How can a small protein hold a surface that mixes grease with charge? The target is a MmcQ/YjbR family DNA-binding protein from Bacteroidota, possibly one domain of it. At this mostly helical site, hydrophobic side chains lie beside aspartates, so a binder has to cover the former without leaving the latter short of polar partners.

Target: MVDVHTFKTLALALPDTEELPHFDRASFRWKKKIFATLRESDSLGMVQLSLTDQDVFCAFDSGQAFYPVPNAWGKGGSTFVNLSLVREDMLADALNCAYQNLISKHTAKGKKK

Starting binder, 72 residues: MSEREREFYVRVRRRLSKDDEDLSRKFKKVLKRSKESGSGSFGIQILMEEYEKRLGERFREVVREEEEKLRQ

Predicted complex (target, then binder):
């Protein structure tokens, strides 16, 4: 089980990241782009994973801890995280994967645009 | 994760590539990113568990044999 404070600490430990409000959630951003969000009211995390990472993480615990957002964003890699079902090291890895996915997309966009 | 541990996972993935092409493809991507960023240890654990679920004794045999090679 991971609490809200730990989620924020892990997200903000990633280089050059910041927390900003986003509707009813906290968002965690690099160069203004979101890699993760947290709805504090019910401790629902979200990470913007690559499709490969989404498939891998969602296999854990039969998809109870990590599961796709149930809309078009989920088909693109957006993945909910149930903080009551993860350890700190699991969450740290998921956040880092989302961060690296964002950096990879940013680099590719700059070169291929 | 040490270079020897990474080589172990690379060899396991390679040996199981025809046994489960889908898992092998995912494992390759996770191992590549792990090398580049030092992340992915949880993803590797998940994939090893998925291999065991799908392949059973075949997976355990490959792991045992590759572990033995590391001792030599």
């Amino acid at each position: 089980m991971v609490d809200v404070h730990t989620f924020k600490t892990l997200a903000l430990a990633l280089p050059d990241t910041e927390e900003l409000p986003h509707f009813d959630r906290a968002s965690f951003r690099w160069k203004k782009k979101i890699f993760a969000t947290l709805r504090e009211s019910d401790s629902l995390g979200m990470v913007q994973l690559s499709l490969t990472d989404q498939d891998v993480f969602c296999a854990f615990d039969s998809g109870q801890a990590f599961y796709p957002v149930p809309n078009a964003w989920g088909k693109g890699g957006s993945t909910f995280v149930n903080l009551s079902l993860v350890r700190e090291d699991m969450l740290a890895d998921a956040l880092n994967c989302a961060y690296q996915n964002l950096i990879s997309k940013h680099t590719a966009k700059g070169k291929k645009k | 994760m040490s270079e020897r541990e990474r080589e172990f996972y690379v060899r396991v993935r390679r040996r199981l590539s025809k046994d489960d092409e889908d898992l092998s493809r995912k494992f390759k991507k996770v191992l590549k990113r792990s090398k580049e960023s030092g992340s992915g240890s949880f993803g590797i654990q998940i994939l090893m568990e998925e291999y065991e679920k799908r392949l059973g004794e075949r997976f355990r045999e490959v792991v045992r044999e590759e572990e033995e090679k590391l001792r030599q």

All structures and changes in binding here come from computation, not measurement.

At the start, Phe42, Ile46 and Leu47 in the binder's third helix cover a target patch that includes Val56, Phe57, Phe60 and Met90. From its second helix, Lys26 and Arg33 form salt bridges with the target's Asp55 and Asp53. The connecting loop passes the target's Asp93, Asn96 and Gln100. Each variant makes one change to the reference, the best binder so far.

Compare the Ile46→Val variant with the reference: which binds the target more tightly?

Prediction: Neither; they look equivalent. Valine is a carbon shorter but still reaches the target's Val56, Ala59 and Phe60, so that carbon seems dispensable. Ile46 stays.

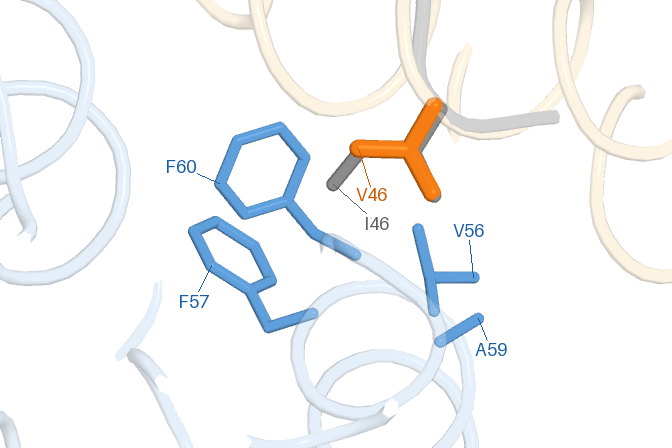
Ile46→Val near Val56, Phe57, Ala59 and Phe60, with the old side chain gray, the new one orange and target residues blue. These views use one predicted model apiece and draw its polar contacts as dashes; the discussion ignores those that don't recur across predictions.

Would Ser37→Trp, in the loop, make the binder better?

Prediction: Probably not; it looks worse. Tryptophan keeps serine's contact with the target's Gln100 and adds Cys97, but the binder's Ser39 loses touch with target Asn96. The bulky ring may sit awkwardly in this loop.

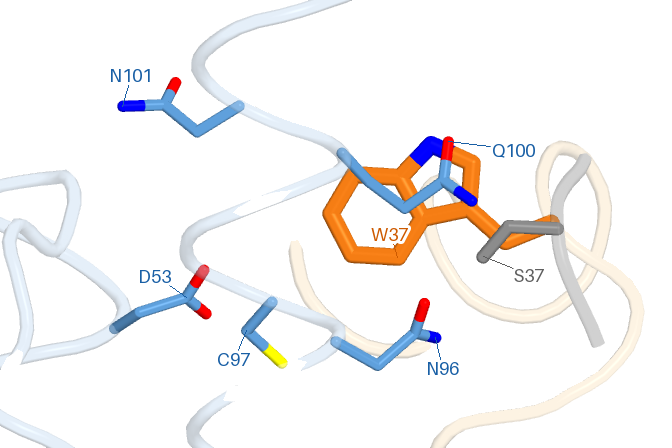
Ser37→Trp with the target's Asn96, Cys97 and Gln100.

How does Glu49→Gln, in the third helix, look for binding?

Prediction: Promising: binding improves. Neither residue touches the target steadily, and the binder's Lys26 actually loses contact with target Val56, so contacts do not explain the gain. Removing a negative charge might help against an acidic site. This variant becomes the reference.

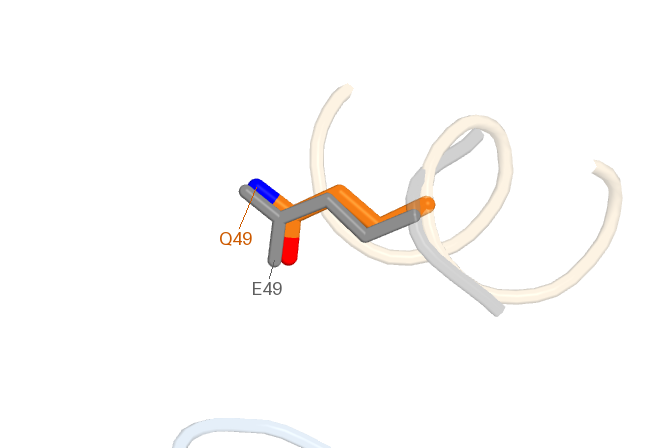
Glu49→Gln, with no target residue close enough to draw.

Say whether Val30→Tyr, in the second helix, raises binding.

Prediction: It doesn't; binding is flat. Valine only grazes the target's Asp53, whereas tyrosine hydrogen-bonds to it and leans on Val56. However, the binder's Lys29, Ser37 and Ser39 lose their contacts with Thr52, Gln100 and Asn96, respectively. Gains and losses may cancel, and Val30 stays.

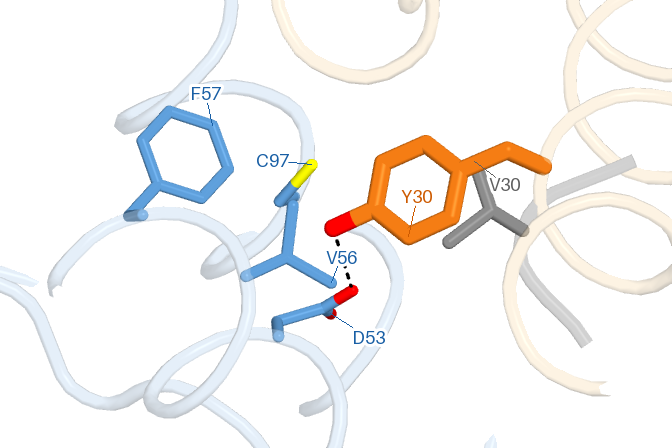
Val30→Tyr with the target's Asp53, Val56, Phe57 and Cys97.

How would Ser37→His change the binder's engagement with the target?

Prediction: It weakens engagement. Histidine adds a hydrogen bond to the target's Gln100, but the backbone of the binder's Ser41 loses its bond to target Asp93. Fitting a ring here may disturb a more valuable interaction nearby.

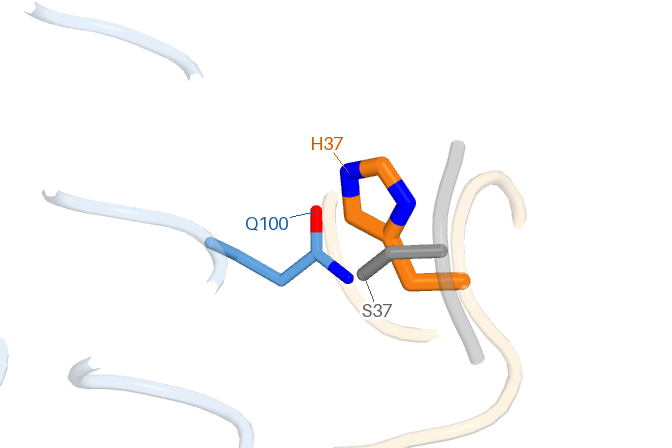
Ser37→His beside the target's Gln100.

Compare the Gly40→Ala variant, altered in the loop, with the reference: which binds more tightly?

Prediction: The reference does, by a wide margin. Glycine's backbone hydrogen-bonds to the target's Asp93, which alanine scarcely reaches. The binder's Ser41 loses its own bond to Asp93, and Ser37 and Ser39 lose target contacts too. Glycine can adopt backbone angles unfavorable for other residues, and this turn probably depends on that freedom.

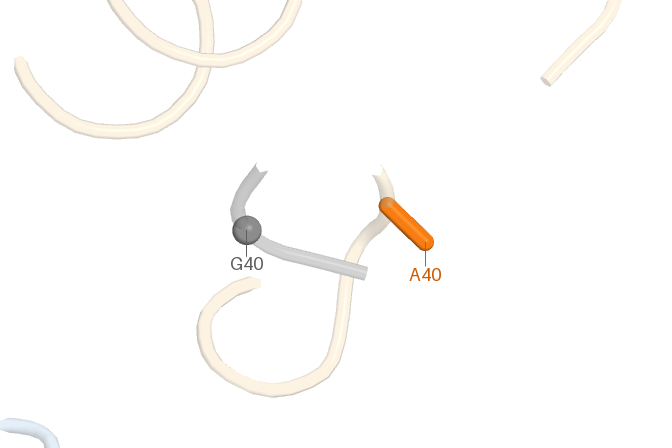
Gly40→Ala, with the old binder laid onto the new pose and no target residue close enough to draw.

Would Phe42→Trp, near the start of the third helix, make the binder better?

Prediction: Probably not; it looks far worse. Phenylalanine nestles among the target's Phe57, Phe60 and Met90. Tryptophan keeps Met90 and hydrogen-bonds to Asp89, but gives up the aromatic partners, while the binder's Gly43 loses its backbone bond to Asp93. The larger ring apparently cannot occupy the same hydrophobic seat.

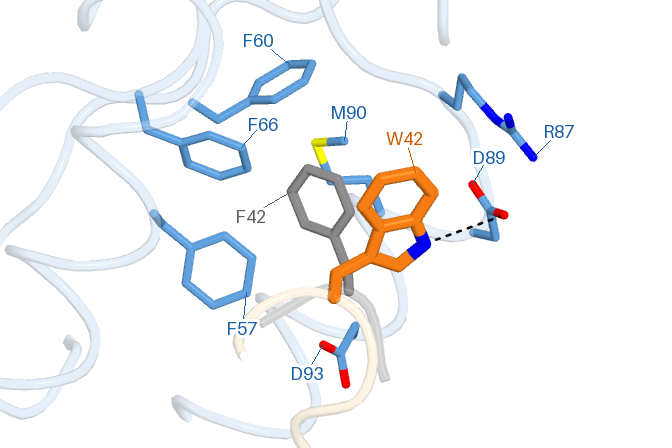
Phe42→Trp with the target's Phe57, Phe60, Asp89, Met90 and Asp93.

How does Ser37→Arg look for binding?

Prediction: Poor; binding deteriorates sharply. Serine lies against the target's Gln100, but with arginine the complex cannot be modelled reliably, so its contacts are unknown. A long, charged side chain may simply not fit here.

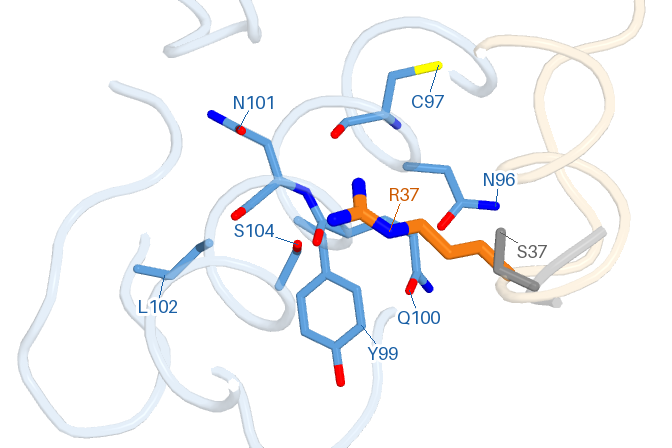
Ser37→Arg laid onto the reference's pose, near the target's Asn96, Cys97 and Gln100.

Say whether Leu47→Trp, in the third helix, raises binding.

Prediction: It doesn't; it lowers it greatly. Leucine rests on the target's Val56, while the tryptophan variant finds no dependable placement. Crowding between the helices of binder and target is a plausible cause.

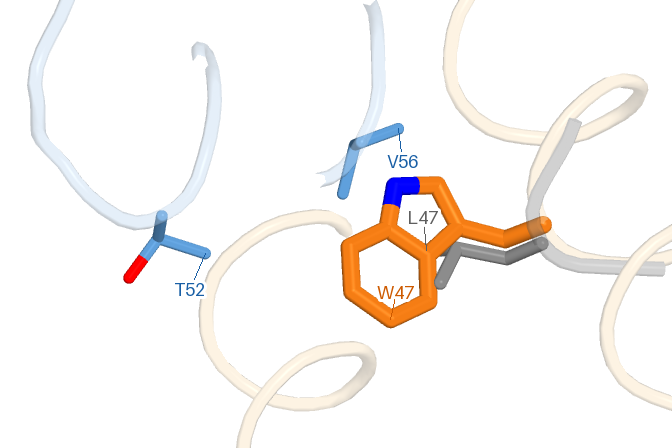
Leu47→Trp laid onto the reference's pose, near the target's Thr52 and Val56.

How would Lys26→Arg, in the second helix, change engagement with the target?

Prediction: It weakens engagement severely. Lysine lies along the target's Thr52 and Asp55, whereas arginine retains only Thr52. The charge is the same, so the broad, flat guanidinium group may be what fits poorly.

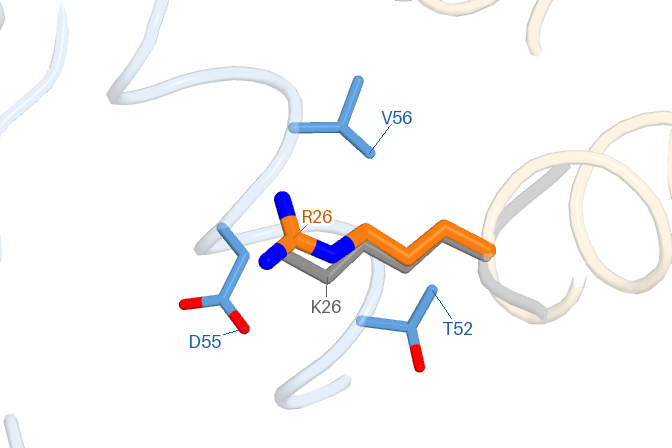
Lys26→Arg with the target's Thr52, Asp55 and Val56.

Compare the Lys26→Ile variant with the reference: which binds more tightly?

Prediction: The reference does. Isoleucine touches the target's Asp55 and Val56 but leaves Thr52, and the binder shifts. Its Lys29 now pairs with Asp55, while the loop loses contact with target Asn96 and Gln100. Taken with arginine, this suggests that the position suits lysine's slender chain and charged tip.

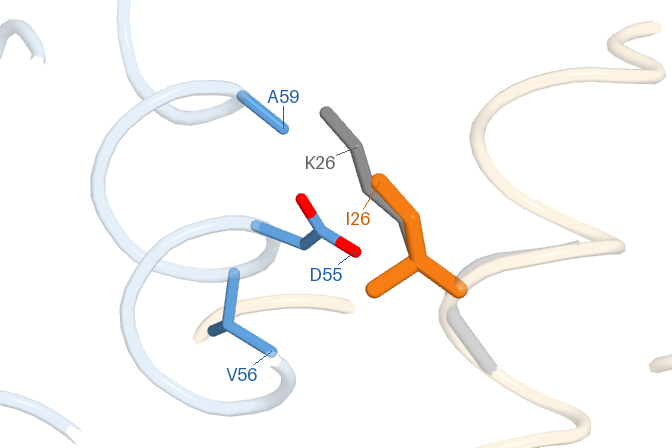
Lys26→Ile, with the old binder laid onto the new pose, near the target's Asp55, Val56 and Ala59.

Would Ser37→Asn make the binder better?

Prediction: Probably, yes. Asparagine keeps the contact with the target's Gln100, and the binder's Ile46 gains target Phe57, although Arg33 and Ser39 lose contact with Cys97 and Asn96. A compact, neutral amide may suit a neighboring glutamine without the bulk of tryptophan, histidine or arginine. Asn37 joins Gln49 in the reference.

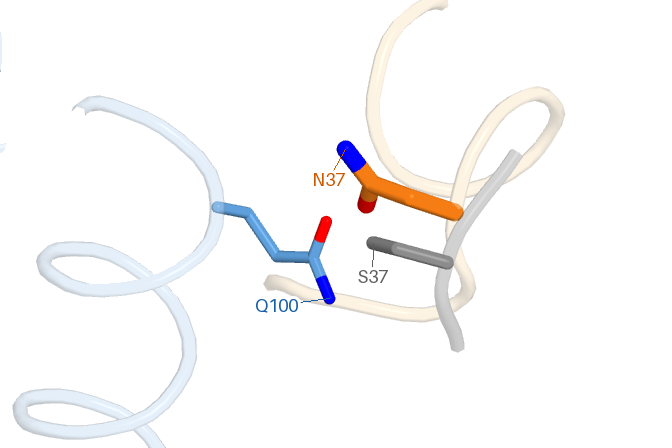
Ser37→Asn beside the target's Gln100.

How does Asn37→Tyr look for binding?

Prediction: Poor; binding deteriorates greatly. Tyrosine still meets the target's Gln100, and the binder's Phe42 even gains target Phe66, so the contacts offer no explanation. The result does match those of the other large side chains tried here.

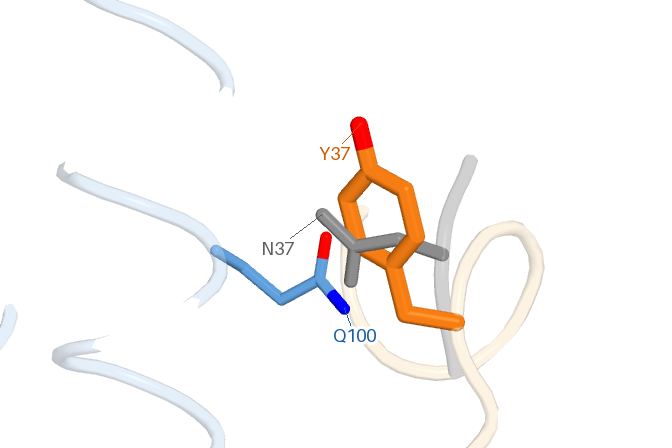
Asn37→Tyr beside the target's Gln100.

Say whether Gly43→Ala, in the third helix, raises binding.

Prediction: It does. Alanine preserves the backbone hydrogen bond to the target's Asp93 and sets a methyl group against Phe57. It probably fills a small hydrophobic gap, and it also favors a helix more than glycine does. The same substitution thus fares very differently here and at loop position 40. Ala43 is carried forward.

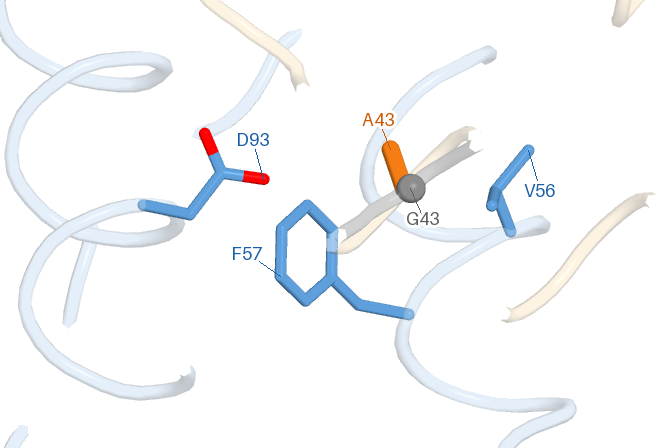
Gly43→Ala with the target's Val56, Phe57 and Asp93.

How would Arg13→Gly, in the first helix, change engagement with the target?

Prediction: It leaves engagement unchanged. Neither residue has a lasting contact with the target, which likely explains the indifference. The reference keeps Arg13.

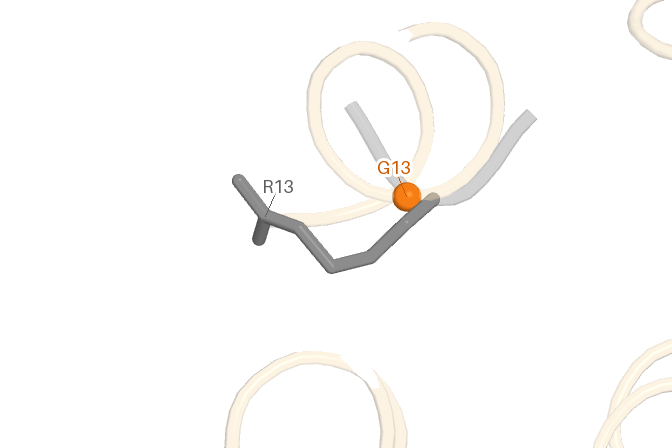
Arg13→Gly, with no target residue close enough to draw.

Compare the Arg33→Asp variant, altered in the second helix, with the reference: which binds more tightly?

Prediction: The Arg33→Asp variant. This is surprising, since a salt bridge with the target's Asp53 gives way to like charges close together. However, the binder's Lys29 now pairs with Asp53 and hydrogen-bonds to target Ser50. That arrangement may outweigh both the repulsion and the loss of the Lys26 salt bridge to Asp55 and the Asn37 hydrogen bond to Gln100. Asp33 enters the reference.

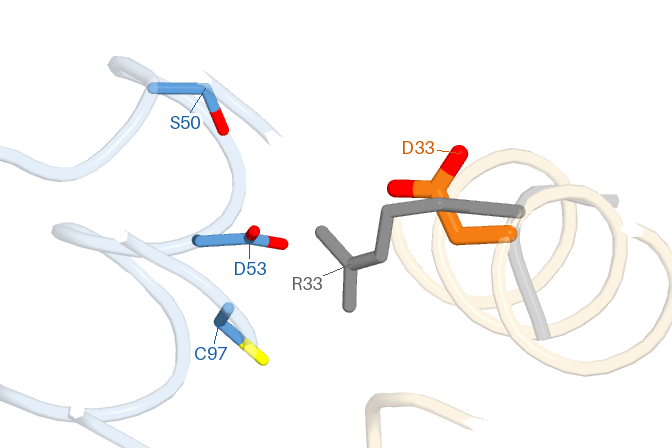
Arg33→Asp with the target's Ser50, Asp53 and Cys97.

Would Ala43→Glu make the binder better?

Prediction: Probably not; it looks far worse. Alanine's contacts with the target's Phe57 and Asp93 vanish, and the binder takes a different pose, with glutamate against target Ile34. A longer, negative side chain presumably cannot settle between an aromatic ring and an aspartate.

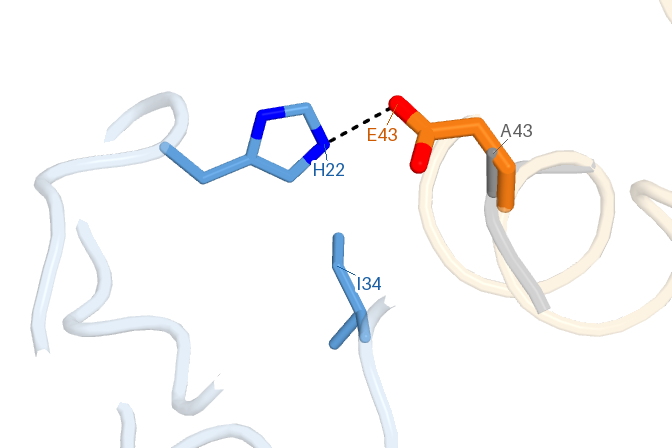
Ala43→Glu, with the old binder laid onto the new pose, near the target's His22 and Ile34.

How does Ile46→Phe look for binding?

Prediction: Poor; binding deteriorates drastically. Isoleucine fits against the target's Val56, Phe57 and Phe60, but phenylalanine yields no trustworthy model of the complex. Since valine was tolerated earlier, the space seems to accept a smaller branched side chain but not a bulky ring.

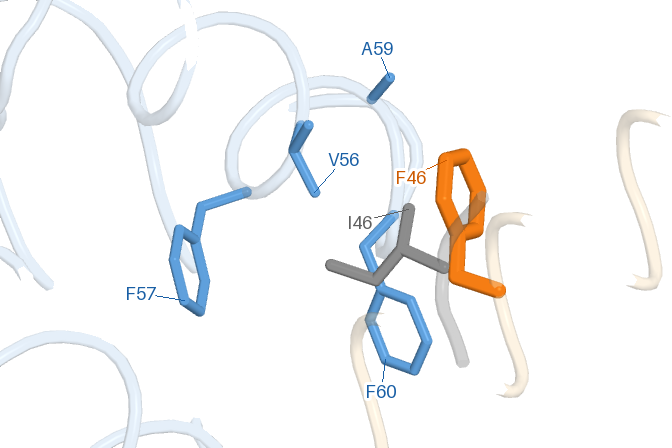
Ile46→Phe with the target's Val56, Phe57, Ala59 and Phe60.

The best design overall combines Arg33→Asp/Ser37→Asn/Gly43→Ala/Glu49→Gln. It is predicted to bind far better than the starting binder, and its interface is modelled with confidence.

Final binder: MSEREREFYVRVRRRLSKDDEDLSRKFKKVLKDSKENGSGSFAIQILMQEYEKRLGERFREVVREEEEKLRQ

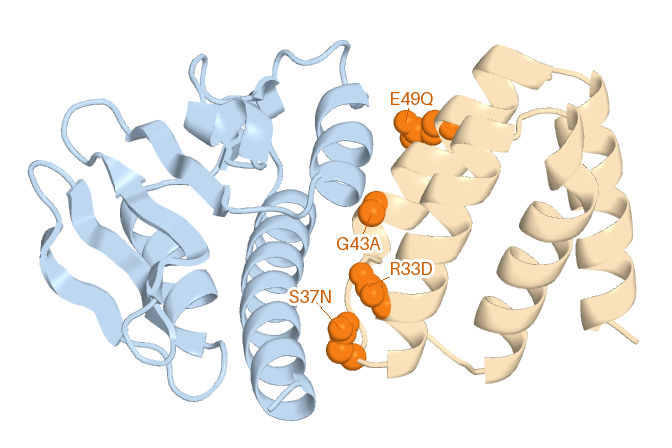
The whole final complex, with the target pale blue, the binder pale orange and side chains that differ from the start as orange spheres.

What, then, does this target want? On its patch of Val56, Phe57, Phe60 and Met90, the predictions favor closely sized hydrophobic binder residues: phenylalanine at 42, alanine at 43, isoleucine or valine at 46 and leucine at 47. They disfavor larger rings at 42, 46 and 47, and glutamate at 43.

At the target's Asp93, they favor backbone hydrogen bonds from binder residues 40 to 43, with glycine kept at 40. Beside the target's Gln100, binder position 37 does best with a small, neutral polar side chain, asparagine ahead of serine, and poorly with rings or arginine.

Along the target's Thr52, Asp53 and Asp55, the predictions favor lysine at binder position 26 over arginine or isoleucine, and aspartate at 33 with Lys29 available to pair with Asp53. Just off the interface, they prefer glutamine to glutamate at 49. Throughout, they give little reason to add bulk for the sake of a new contact, especially if it disturbs the aromatic fit or the backbone bonds to Asp93.